The chemical problem at this site is how to cover exposed aromatic and nonpolar side chains while satisfying the charged groups and loop backbone that lie among them. The target is an Actinomycetes protein annotated as a DNA-binding HxlR family transcriptional regulator/putative sterol carrier protein, and the binder is a 90-residue minibinder that meets it with two helices.

Target sequence: MSGMRSYGDPCGVARGLDVIGERWALLVVRDLLLGPKRFNDLHAGLSGVSPNVLTQRLRDLTEHGVVQRRDLPPPTRVRLYELTDRGRALEPLVLHLGRWGSQTATAPDGLLGIDSILLSIKAGFDPTRAAYLHGIYELHIDADTYFIEVTDDSLHISRDSAPTPPHATLTTDLDTLRAICDHQITPAAAVDSGSLHLGGDEHAKQRLTDLLLASFMPAPQPADMP

Starting binder: SEEIKRRIAELEKILEILRKIRLEIWEKTVEALKKVQEDAKRKGWSKKETKRHIYMVKRIYGPMLYEVQQQINDVQAEAMELIRELRRLQ

Predicted starting complex, target first:
Amino acid sequence: MSGMRSYGDPCGVARGLDVIGERWALLVVRDLLLGPKRFNDLHAGLSGVSPNVLTQRLRDLTEHGVVQRRDLPPPTRVRLYELTDRGRALEPLVLHLGRWGSQTATAPDGLLGIDSILLSIKAGFDPTRAAYLHGIYELHIDADTYFIEVTDDSLHISRDSAPTPPHATLTTDLDTLRAICDHQITPAAAVDSGSLHLGGDEHAKQRLTDLLLASFMPAPQPADMP
Amino acid sequence: SEEIKRRIAELEKILEILRKIRLEIWEKTVEALKKVQEDAKRKGWSKKETKRHIYMVKRIYGPMLYEVQQQINDVQAEAMELIRELRRLQ
Repeated sequence: MSGMRSYGDPCGVARGLDVIGERWALLVVRDLLLGPKRFNDLHAGLSGVSPNVLTQRLRDLTEHGVVQRRDLPPPTRVRLYELTDRGRALEPLVLHLGRWGSQTATAPDGLLGIDSILLSIKAGFDPTRAAYLHGIYELHIDADTYFIEVTDDSLHISRDSAPTPPHATLTTDLDTLRAICDHQITPAAAVDSGSLHLGGDEHAKQRLTDLLLASFMPAPQPADMP
Repeated sequence: SEEIKRRIAELEKILEILRKIRLEIWEKTVEALKKVQEDAKRKGWSKKETKRHIYMVKRIYGPMLYEVQQQINDVQAEAMELIRELRRLQ
């Protein structure tokens, strides 16, 4: 109770900000959109947040029904944070804010997190290409597994193993993925060096490559940028 | 229906050409950015100075990459429409 912030404004925007308006709060939501995480994984993905601040944000988001804690049973015995249905309903807001924020002229010096990179695939996905890119793809990035499913006119990404055998797989690490996103190396050079591996049939590998590279293209720059 | 199949095959060939062009532009971008980093080290550029040169590289190659990607997207969309049309005829 004490320390809870409110605008005292009945407007839906103000009431939403009472829940997600604190620093880091919406970035915690962002980093849980693709699936549950341990505390340490959340902390590692949020450069500059202290453990005490992250603990408080998770407590507040849990109190407001946006986040919930899940304890996995033995033998894993892992404590996870995940979005509730109410929390997952924030996804369109997060994706829209990401598109709006990307119009800022100067990017900060920080490094992109894996959730930001993968969510950019969702944010930039063009449904008119869905049938051409149809398939299920599995990504192995460091110790984590993600799958992407492209169906009729939609794209789904989850931090999980594919529910059926994937048509193609990609294995790499976050540093390699960042280097590709920043145009420091080509995908072909990453494959040749062994830092990125593609598996599956040649057509499915090509579809996965097309899907990923579309989201890694530089955004158009305003004509008046210095 | 044979004409539709032929057009789909033509679009796949166009996609191969566009992907090669995308790779070539990407390679030039990588080389240009490497040169900026090498020059920044050798000349002792500040972060602000280095960012200016990175921006200049992106100004040259960014629009080219964006445009070829839009062409790929358009060809894929056309191929999708033809695949749907072919399925209606069967």

Every complex described here is a computed model, so both contacts and binding outcomes are predictions, not measurements. Each candidate is made from, and compared with, the incumbent, meaning the best design so far.

## Candidate 1: position 58

Arginine goes in place of Lys58, a second-helix residue with no consistent target contact. Predicted binding is stronger, and this becomes the incumbent. Arg58 hydrogen-bonds to the target's His183 and Asp182 backbone, probably helped by its longer reach and additional donors.

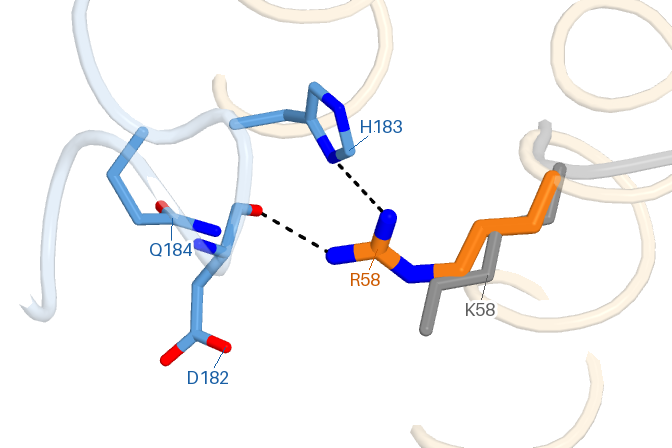
Arginine (orange) in place of Lys58 (gray), with target Asp182, His183 and Gln184 in blue. Here and below, any dashes link polar atoms that lie close in one sampled model; only those that persist from model to model count as bonds in the text.

## Candidate 2: position 79

The mutation is leucine in place of Ala79, which rests against target Tyr132 from the second helix. It scores level with the incumbent and is dropped. Leucine only grazes the ring, so the extra bulk apparently adds no useful packing.

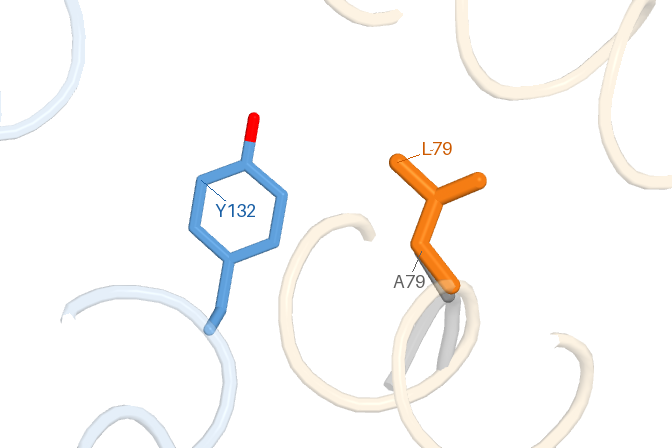
Leucine in place of Ala79, beside target Tyr132.

## Candidate 3: position 76

Serine goes in place of Gln76, a second-helix residue that lies against target Tyr132 and hydrogen-bonds to target Asp210. This scores far below the incumbent. Serine holds neither contact, and binder Asn73 loses its bond to target Arg129. The side chain is probably too short to span the gap.

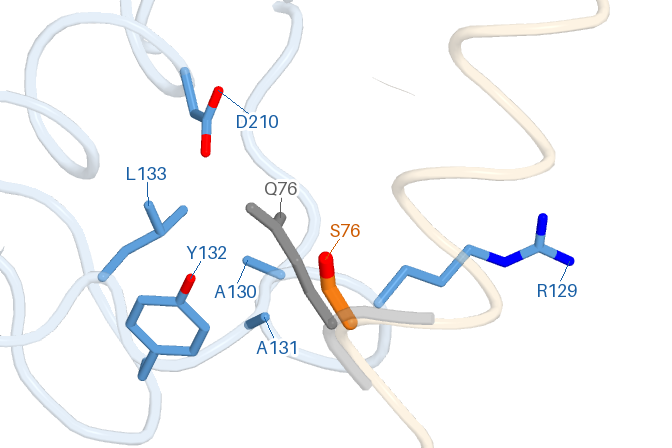
Serine in place of Gln76, near target Arg129, Tyr132 and Asp210.

## Candidate 4: position 33

On the first helix, serine stands in place of Leu33, which leans on target His183. Predicted binding is weaker, so leucine stays. Serine scarcely reaches the loop, and binder Thr29 and Arg58 also lose contacts with His183, suggesting that this ring needs a larger nonpolar cover.

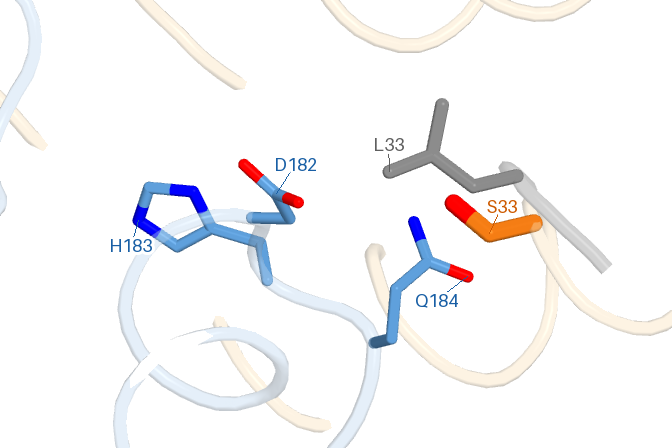
Serine in place of Leu33, by target His183 and Gln184.

## Candidate 5: position 15

Here lysine is in place of Leu15, a first-helix contact for target Tyr132. The candidate scores far below the incumbent. Lysine hardly meets the ring, and hydrogen bonds from binder Glu12 to Tyr132 and binder Gln76 to target Asp210 disappear. A charge seems to disrupt this nonpolar contact and its surroundings.

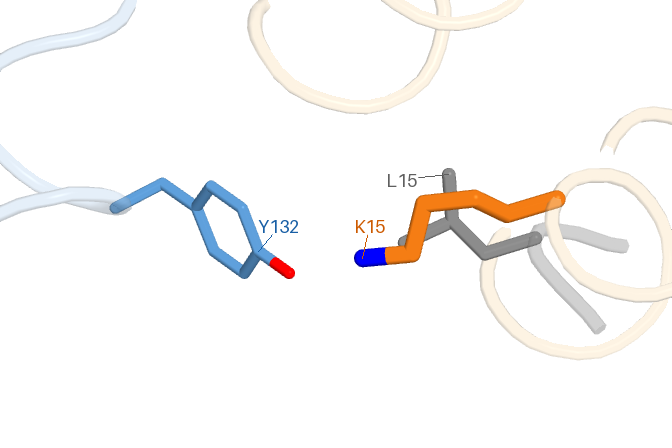
Lysine in place of Leu15, beside target Tyr132.

## Candidate 6: positions 33, 34 and 79

This combines phenylalanine in place of Leu33, alanine in place of Lys34 and valine in place of Ala79. The old residues touch target His183, Gln184 (faintly) and Tyr132, respectively. It scores above the incumbent, and all three mutations carry forward.

Phe33 covers both His183 and Gln184, Ala34 makes no lasting contact, and Val79 stays against Tyr132. Broader nonpolar coverage may help, but no single mutation can take the credit.

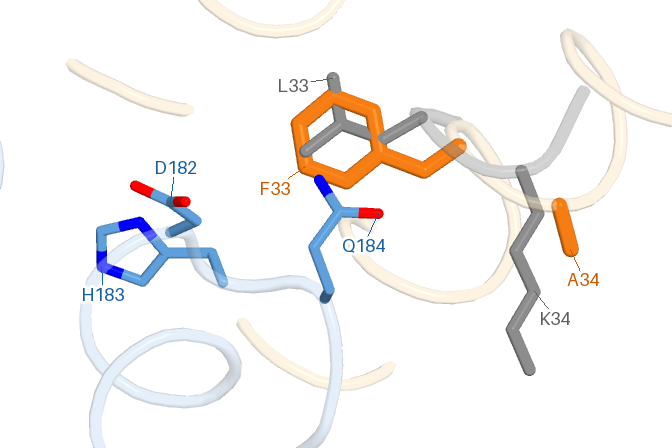
Phenylalanine in place of Leu33 and alanine in place of Lys34, near target His183 and Gln184.

## Candidate 7: position 15

Methionine goes in place of Leu15, against target Tyr132. Predicted binding is essentially unchanged, and leucine remains. Methionine keeps the ring contact that lysine gives up, suggesting that nonpolar character matters more here than exact shape.

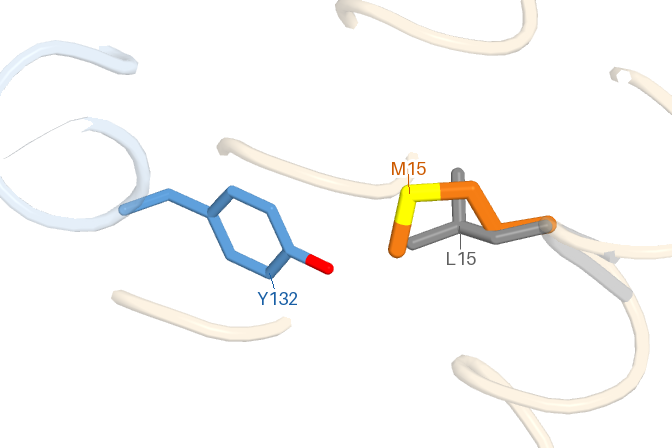
Methionine in place of Leu15, next to target Tyr132.

## Candidate 8: positions 19, 59 and 65

The mutations are lysine in place of Arg19, asparagine in place of Arg59 and isoleucine in place of Leu65. On the first helix, Arg19 touches target Gln206 and forms a salt bridge with Asp210. On the second, Arg59 bonds to the target's Ala223 backbone, while Leu65 contacts its His183, Met217 and Pro218. Predicted binding is weaker, and none is kept.

The binder shifts. Lys19 bonds to target Tyr132 instead of Asp210, Asn59 bonds to the target's Gln221 backbone, and Ile65 misses His183. The lost salt bridge is a plausible cause, though the effects cannot be separated.

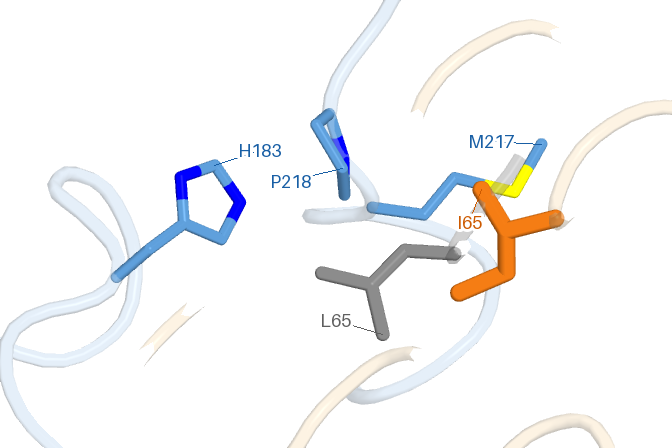
Isoleucine in place of Leu65, with target His183, Met217 and Pro218.

## Candidate 9: position 76

Glutamate stands in place of Gln76, which in this incumbent hydrogen-bonds to target Arg129 and Asp210 while touching Tyr132. The result scores below the incumbent. Glutamate gains a salt bridge to Arg129 but brings negative charge close to Asp210. That repulsion, with the loss of the amide donor, likely outweighs the gain.

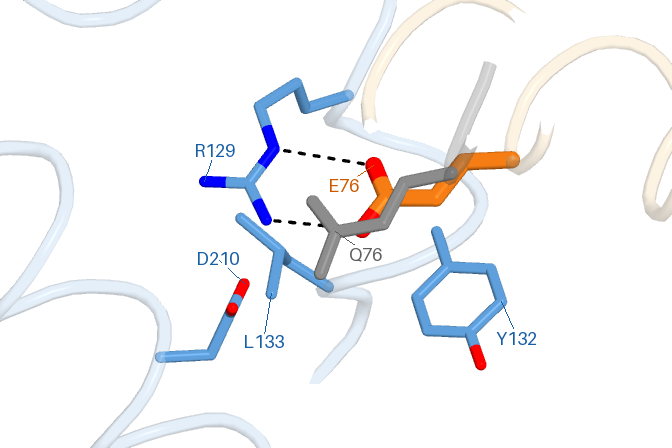
Glutamate in place of Gln76, among target Arg129, Tyr132 and Asp210.

## Candidate 10: position 80

Alanine goes in place of Met80, which meets target Ala131 and Tyr132 from the second helix. Predicted binding is stronger, making this the incumbent. Ala80 keeps both contacts and adds target Arg129. Binder Ile83 now reaches Ala131, and binder Arg87 pairs with target Asp152, so the smaller side chain may let this end of the helix settle closer.

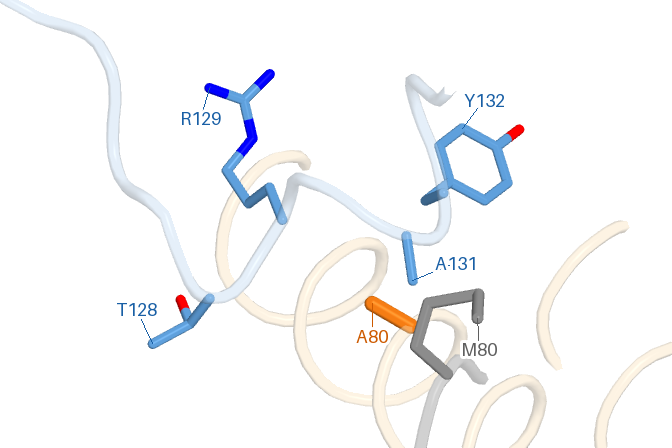
Alanine in place of Met80, near target Arg129, Ala131 and Tyr132.

## Candidate 11: positions 15, 23 and 84

This has methionine in place of Leu15, valine in place of Leu23 and tyrosine in place of Arg84. The first-helix leucines touch target Tyr132 and Thr186, respectively, while second-helix Arg84 brushes target Thr128, Ala131 and Asp152. It scores about even, and the incumbent stands.

Met15 retains its contact and Val23 loses its own. Tyr84 lies against Ala131 and Asp152, bonding to the latter's backbone. Gains and losses may cancel.

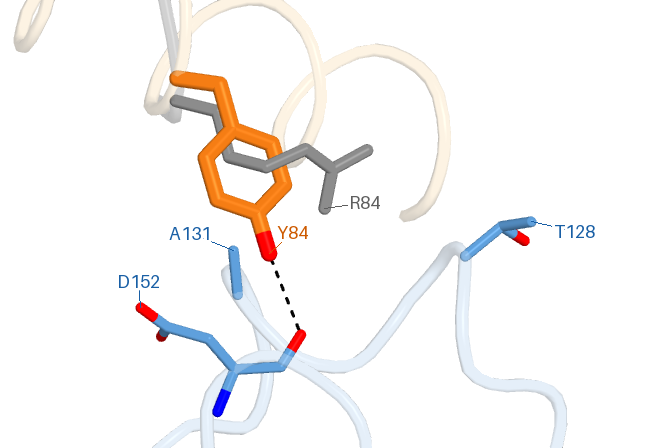
Tyrosine in place of Arg84, by target Thr128, Ala131 and Asp152.

## Candidate 12: position 12

Isoleucine goes in place of Glu12, a first-helix residue that touches and hydrogen-bonds to target Tyr132. Predicted binding holds steady, and glutamate stays. Isoleucine only skims the ring, and binder Arg22 loses its salt bridge to target Asp210. Competition from water may limit what these polar contacts contribute.

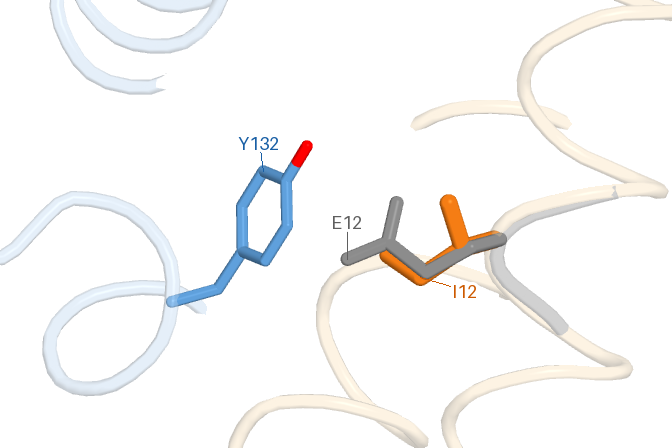
Isoleucine in place of Glu12, beside target Tyr132.

## Candidate 13: position 51

The mutation is histidine in place of Lys51, the second helix's salt-bridge partner for target Asp109. It scores alongside the incumbent and is not adopted. Histidine makes only glancing contact, suggesting that this ion pair adds little.

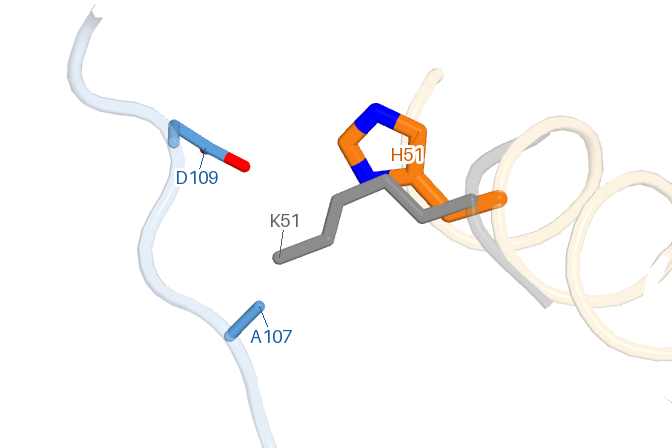
Histidine in place of Lys51, near target Ala107 and Asp109.

## Candidate 14: position 26

Threonine stands in place of Trp26. From the first helix, the tryptophan contacts target Ile180, His183, Ile185, Thr186, Pro187, Leu213 and Met217, and bonds to the Ile185 backbone. Predicted binding is about the same, and tryptophan is retained. Threonine touches only Thr186, and the contacts do not explain why so large a loss is tolerated.

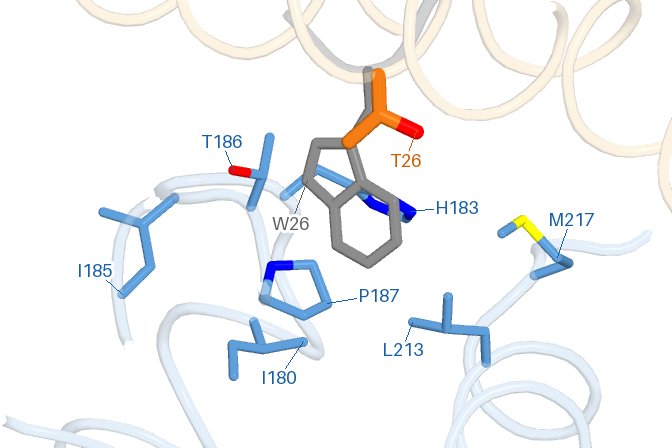
Threonine in place of Trp26, with target Ile180, Ile185, Thr186, Leu213 and Met217.

## Candidate 15: position 33

Leucine returns in place of Phe33, which covers target His183 and Gln184. The two designs score alike, so phenylalanine stays. Leucine keeps only the His183 contact, while binder Arg58 regains its bond to that residue. Either large nonpolar side chain seems adequate, which cautions against crediting phenylalanine alone for candidate 6.

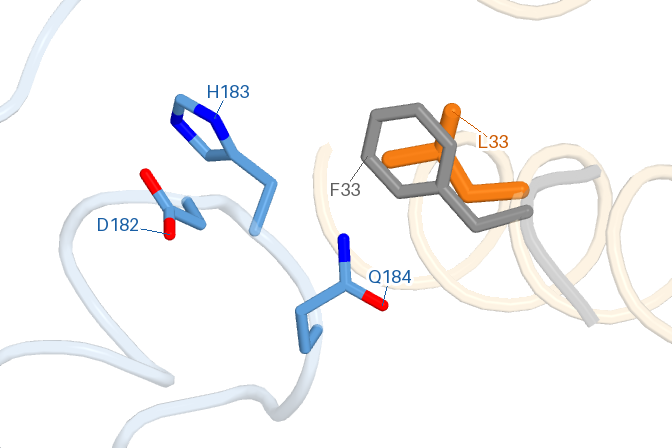
Leucine in place of Phe33, by target His183 and Gln184.

## Candidate 16: position 76

Arginine goes in place of Gln76, the link between target Arg129 and Asp210 beside Tyr132. Predicted binding is far weaker, and glutamine stays. Arginine touches all three but makes neither hydrogen bond, and binder Arg22 loses its Asp210 salt bridge. Crowding and repulsion from Arg129 are likely causes.

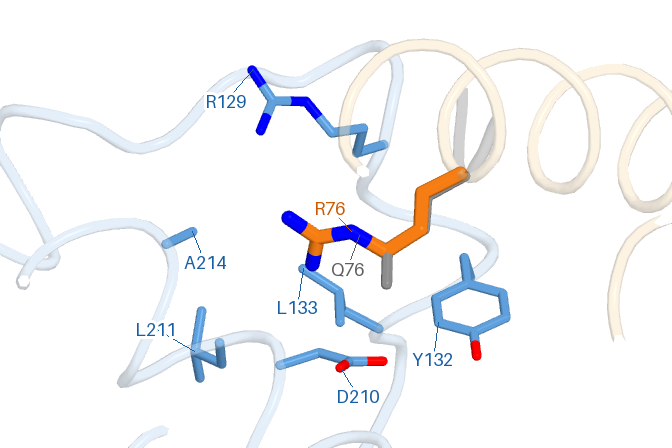
Arginine in place of Gln76, among target Arg129, Tyr132 and Asp210.

## What the predictions favor

The best design is candidate 10, which scores far above the start and has a confidently predicted interface. It differs from the start by Phe33, Ala34, Arg58, Val79 and Ala80.

Final binder: SEEIKRRIAELEKILEILRKIRLEIWEKTVEAFAKVQEDAKRKGWSKKETKRHIYMVRRIYGPMLYEVQQQINDVQAEVAELIRELRRLQ

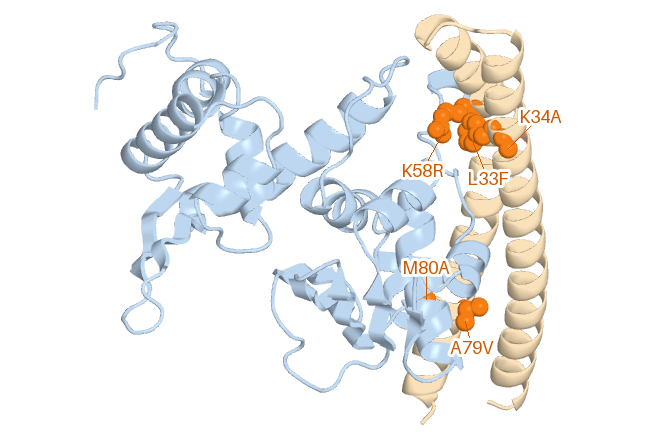
The final complex, with the target pale blue, the binder pale orange and side chains that differ from the start as orange spheres.

The clearest preferences surround target Tyr132. The predictions favor leucine or methionine at binder position 15, a small residue at 80, and glutamine at 76, whose neutral amide can accept a hydrogen bond from target Arg129 and donate one to Asp210. At the target's His183 loop, they favor leucine or phenylalanine at binder position 33 and arginine at 58. Keeping binder Arg19 looks prudent, although it is never changed alone.

They disfavor lysine at 15, serine at 33, and either a short side chain or a charge of either sign at 76. Binder positions 12, 26 and 51 tolerate the replacements tried, so even an extensive modelled contact need not be one on which predicted binding depends.